# Side-chain replacements in a nanobody against a lipoyl-binding domain

The target, a lipoyl-binding domain-containing protein from Pseudomonadota, is represented by this sequence: MSEIRIPEDCWDDDSEGAISTWYFDDGDKVESGDVVCEVMNEKVSTEITAPASGLLKIAVPAETPVKKGAVIASVSS

The starting binder is a nanobody (VHH) with this sequence: QLQLVESGGGLVQAGGSMRLSCAASRNIIFFVVGWHRQAPGKQRELVAKIFLESTDYADSVKGRFTISRDNTKNTVYLQMNSLKVEDTAVYYCAAYDAADNVEYWGQGTQVTVSS

Predicted starting complex, target first:
Amino acid sequence: MSEIRIPEDCWDDDSEGAISTWYFDDGDKVESGDVVCEVMNEKVSTEITAPASGLLKIAVPAETPVKKGAVIASVSS
Amino acid sequence: QLQLVESGGGLVQAGGSMRLSCAASRNIIFFVVGWHRQAPGKQRELVAKIFLESTDYADSVKGRFTISRDNTKNTVYLQMNSLKVEDTAVYYCAAYDAADNVEYWGQGTQVTVSS
């Protein structure tokens, strides 16, 4: 199982952001390197990739406030 | 494309209250929405902004103005209390989309505070 996190350096302050779009559904198969979601705060929008191949389990839905470093999903094979 | 339409401006006596509305043509949940104002002969200044649950205010309006939003109506509000003559300006709604790096502006609504 590999965790998917919002990178700690995703933006340069401690503001909250949100996932603006999930590109896969919970339970979908993903491949390592697939863009799985887009996250943003006031200033930055960036894509998050899967760290491994397997089944995606979404932990944080879109539009929910979230801090950098938070676990937002996992990938299990 | 996003369209923003301000309403609620007009004439009010000092010490009074007024609420401005900014109606958006579509969902603005992921936009930074702000109210700006421009008084005659002055540069336009940010008054208040809102993103998700976070708000921020210019020092000159803290404690008197409140920004809020209703995502079901795609509308952002500015509640202005304890109005002063120096609050007289055209008030503009602006929305910034960090994903596309695009900023949209409304047409403005006049607020006039008489003594």

The site on the target combines strand residues (A18, I19, S20, E38, M40 and S45) with loop residues (E16, G17, N41 to V44, E63 and P65). Numbering runs sequentially along each chain and follows no antibody scheme.

In the starting binder's CDR1, I29 rests against target E63, F30 against I19, S20, M40 and E63, and V32 against E42. In CDR2, K49 forms a salt bridge with target E42, while F51 lies against target N41 and E42, L52 against G17 and A18, and E53 against P65. In CDR3, A98 meets target K43.

All structures here are predictions, and every effect on binding is computed from them rather than measured. Each round makes one replacement in the parent, the best design up to that point.

Round 1. Predicted binding strength for the I29H variant seems far lower than for the parent. In CDR1, I29 lies against target E63, whereas the histidine variant has no reliable placement on the target. A flat, polar ring may be a poor substitute for a branched hydrocarbon here. The parent is unchanged.

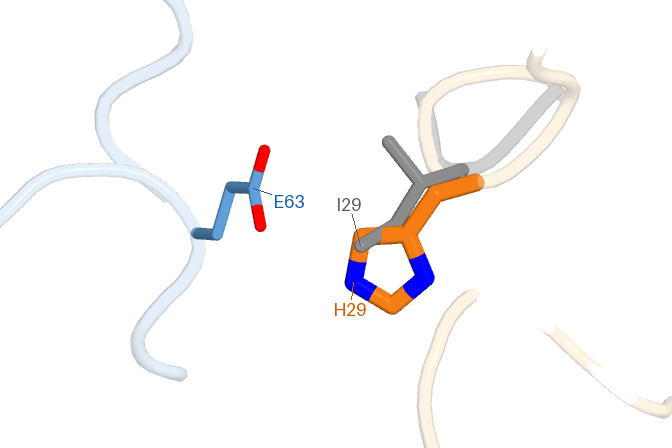
I29H is overlaid on the parent's pose near target E63, with the old side chain gray, the new one orange and the target residue blue. Only one of the repeated predictions is pictured each time, with dashes for its possible hydrogen bonds; the text counts only contacts that most of the models share.

Round 2. In the model, A99L renders the binder much less sticky toward the target. The CDR3 alanine only grazes target M40 and S45, and with leucine no dependable complex emerges. Its forked side chain may be hard to accommodate, and A99 stays.

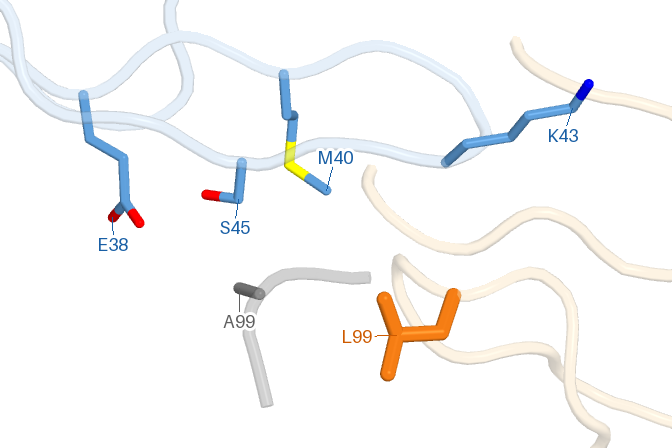
A99L is overlaid on the parent's pose beside target E38, M40, K43 and S45.

Round 3. Provided F30M is present, the binder's hold on the target is expected to tighten. This CDR1 position keeps its contacts with target S20, M40 and E63 and exchanges I19 for A18, while binder L52 gains a contact with target P65. Methionine is hydrophobic like phenylalanine but more flexible, so it plausibly follows the surface better than a rigid ring. The variant becomes the parent.

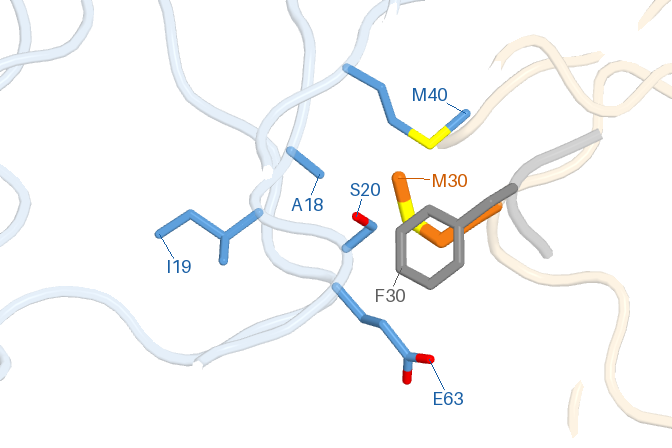
F30M is shown with target A18, I19, S20, M40 and E63.

Round 4. Computed binding strength for the A99R variant appears higher than for the parent. Where alanine only brushes target E38, M40 and S45, arginine packs against M40. No salt bridge appears, so the gain may come from its long, unbranched stem, which could lie along the methionine as leucine cannot. R99 is carried forward.

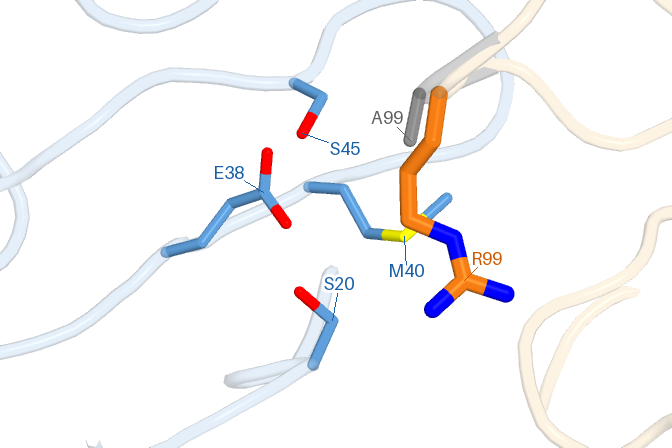
A99R is shown with target S20, E38, M40 and S45.

Round 5. According to the prediction, I29N leaves the binder far less sticky. The contact between I29 and target E63 gives way to an uncertain binding arrangement. Glutamate has a hydrocarbon stem beneath its charge, and a short polar amide probably covers it less well than isoleucine. The parent keeps I29.

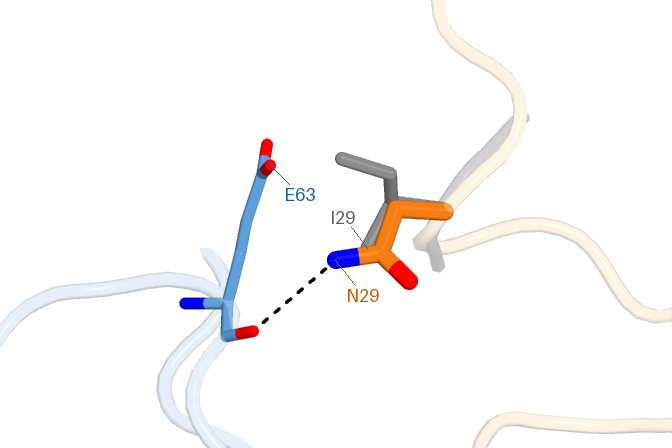
I29N is shown with target E63.

Round 6. With E53R in place, the binder's modelled hold tightens. In CDR2, E53 rests on target P65 but sits near the like charge of target E16. Arginine keeps the proline contact and forms a salt bridge with E16. Turning repulsion into attraction is the likely benefit, and R53 joins M30 and R99 in the parent.

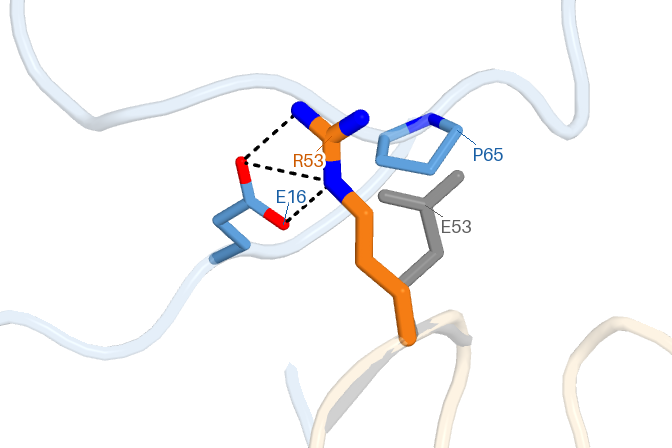
E53R is shown with target E16 and P65.

Round 7. Predicted affinity for the R99L variant falls far below the parent's. R99 lies against target M40, but the leucine variant cannot be positioned with confidence. Leucine now fares badly here in two backgrounds, suggesting that hydrophobicity alone does not suit this spot, even beside a methionine. R99 remains.

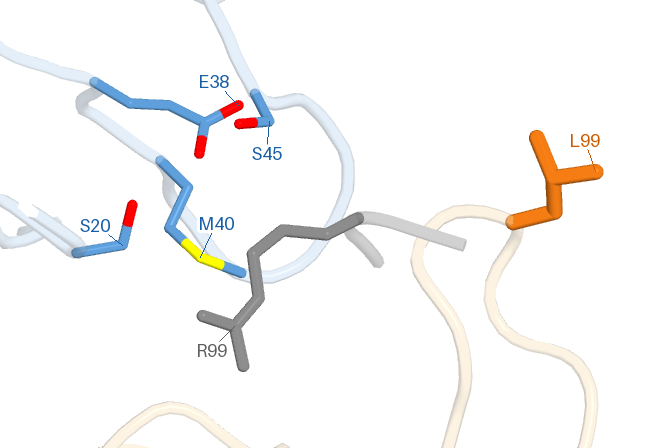
R99L is overlaid on the parent's pose beside target S20, E38, M40 and S45.

Round 8. In the calculation, K49R makes the binder about as sticky as before. Both side chains reach from CDR2 to form a salt bridge with target E42, so the positive charge seems to matter more than the group that carries it. The parent retains K49.

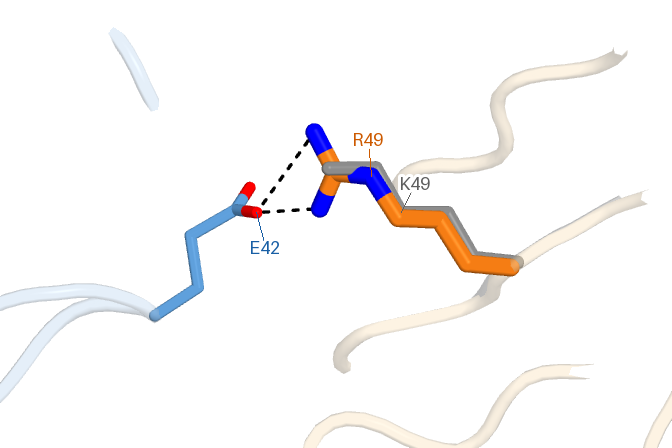
K49R is shown with target E42.

Round 9. Once M30W is introduced, the binder's hold is predicted to loosen greatly. M30 fits among target A18, S20, M40 and E63, while tryptophan yields no trustworthy arrangement. Its rigid double ring is probably too bulky, in keeping with the preference for methionine over phenylalanine. M30 is kept.

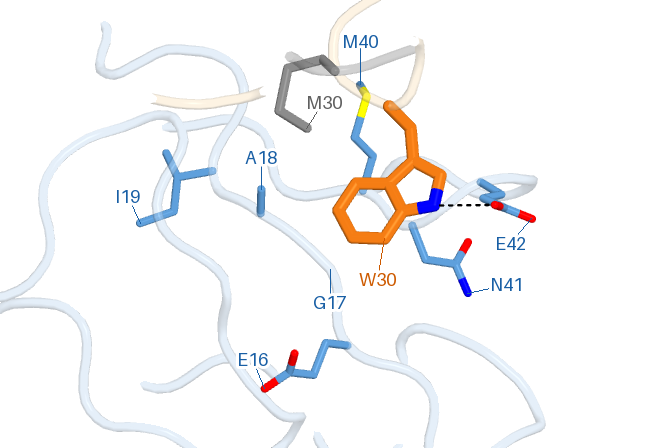
M30W is shown with target E16 to I19 and M40 to E42.

Round 10. Modelled binding strength for the A98V variant seems much lower than for the parent. Alanine touches target K43, whereas valine touches target M40, and binder R99 gains a salt bridge with target E63. The added branch may shift how CDR3 sits, at a cost that the new charge pair does not repay. A98 stays.

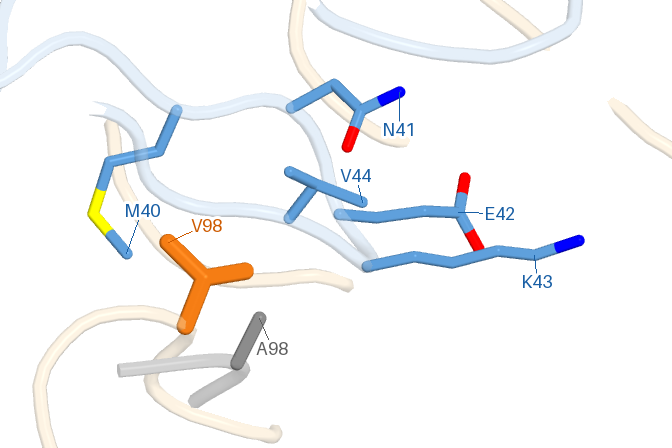
A98V is shown with target M40, N41, E42, K43 and V44.

Round 11. As computed, S54L renders the binder far less sticky toward the target. This CDR2 serine makes only glancing contact with target E42, yet the leucine variant finds no convincing placement. So slight a contact does not explain the loss, although a larger nonpolar group may be unwelcome beside acidic loops. S54 is retained.

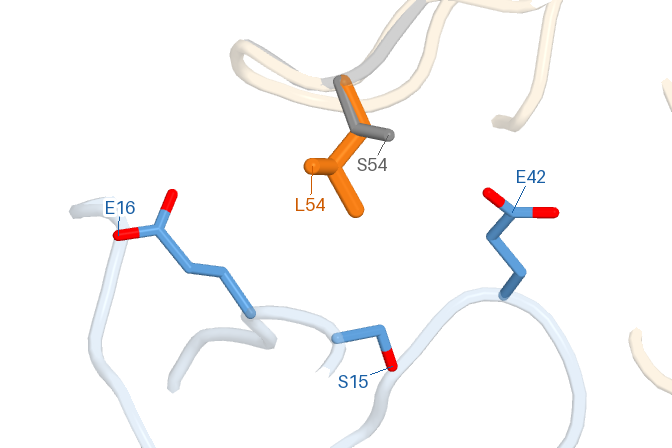
S54L is overlaid on the parent's pose beside target S15, E16 and E42.

Round 12. When F51K is present, the expected hold on the target weakens sharply. The CDR2 ring lies against target N41 and E42, and with lysine the complex becomes uncertain. Although lysine complements the charge of E42, the broad face of the ring appears to be worth more. The parent keeps F51.

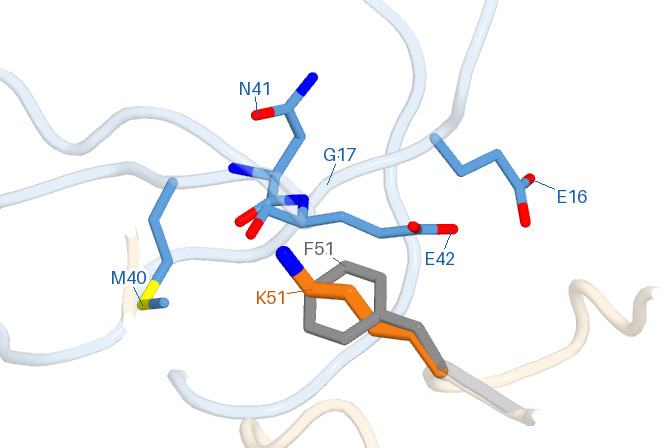
F51K is overlaid on the parent's pose beside target E16, G17, M40, N41 and E42.

Round 13. Predicted binding strength for the R53M variant looks lower than for the parent. Methionine loses the salt bridge with target E16 and only skims target P65. A long neutral chain thus seems insufficient, which supports a role for the positive charge. R53 remains.

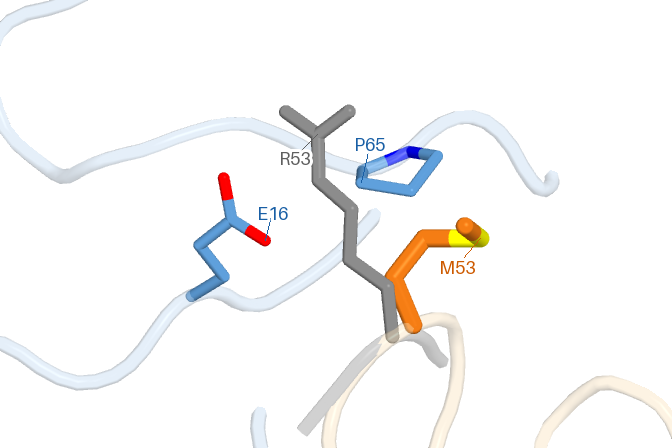
R53M is shown with target E16 and P65.

Round 14. In the model, M30N makes the binder much less sticky. The methionine's contacts with target A18, S20, M40 and E63 give way to a poorly defined complex. Asparagine is probably too short and polar to cover this patch, and M30 stays.

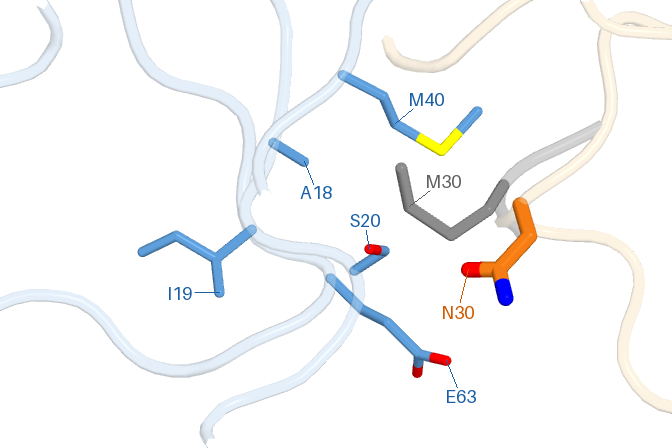
M30N is overlaid on the parent's pose beside target A18, I19, S20, M40 and E63.

Round 15. Provided the binder carries F51R, its hold is predicted to loosen greatly. F51 packs against target N41 and E42, but arginine, like lysine, gives no reliable binding geometry. Even its flat charged tip apparently cannot stand in for the aromatic ring. The parent is unchanged.

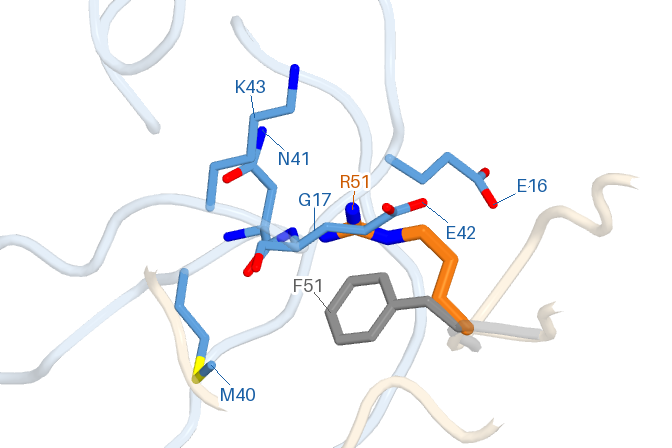
F51R is overlaid on the parent's pose beside target E16, G17 and M40 to K43.

Round 16. Computed affinity for the I29R variant seems far lower than for the parent. Arginine could in principle pair with target E63, which I29 touches, but the variant has no credible placement. Together with histidine and asparagine, it suggests that this position depends on compact nonpolar packing. I29 is retained.

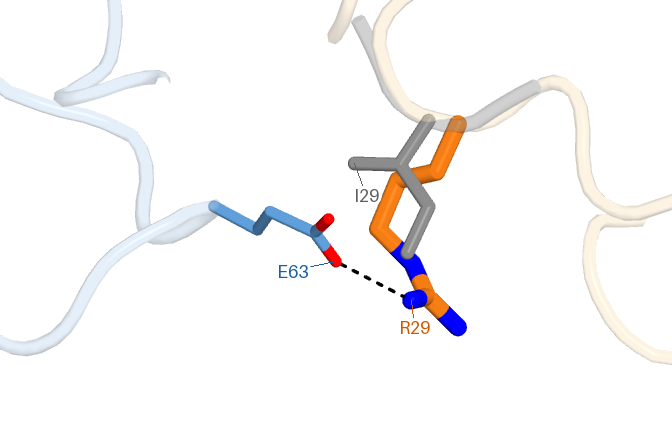
I29R is shown with target E63.

The best design of the series is the parent established in round 6, carrying F30M, E53R and A99R. Its predicted binding is far better than that of the start, and its modelled interface is moderately confident. Its sequence is: QLQLVESGGGLVQAGGSMRLSCAASRNIIMFVVGWHRQAPGKQRELVAKIFLRSTDYADSVKGRFTISRDNTKNTVYLQMNSLKVEDTAVYYCAAYDARDNVEYWGQGTQVTVSS

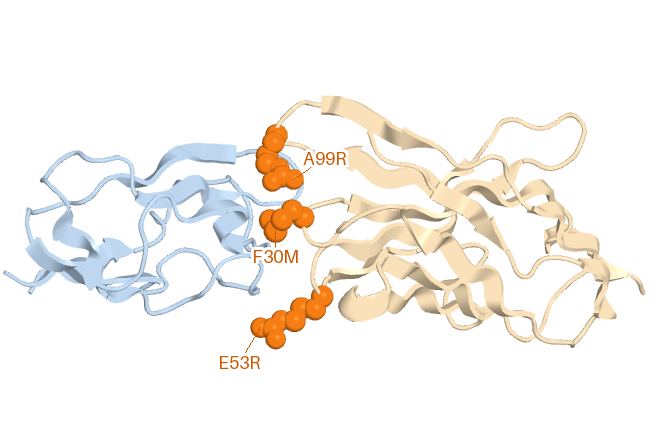
The final complex is shown with the target pale blue, the binder pale orange and the side chains from F30M, E53R and A99R as orange spheres.

For this target, the predictions favor a binder that combines nonpolar packing with well-placed positive charge. In CDR1, they prefer isoleucine at 29 against target E63 and flexible methionine at 30 across target A18, S20, M40 and E63. In CDR2, they favor phenylalanine at 51 against target N41 and E42, lysine or arginine at 49 for target E42, and arginine at 53 for target E16 and P65. In CDR3, they favor a small alanine at 98 beside target K43 and a long arginine at 99 against target M40. Binder V32 and L52 also make contacts, but no alternatives are tested there.

The predictions disfavor polar replacements at binder position 29, very bulky or short polar ones at 30, an acidic residue or methionine at 53, valine at 98, and leucine at 54 or 99. They also disfavor trading the packing residues I29 and F51 for positive charges, even though each lies against a target glutamate.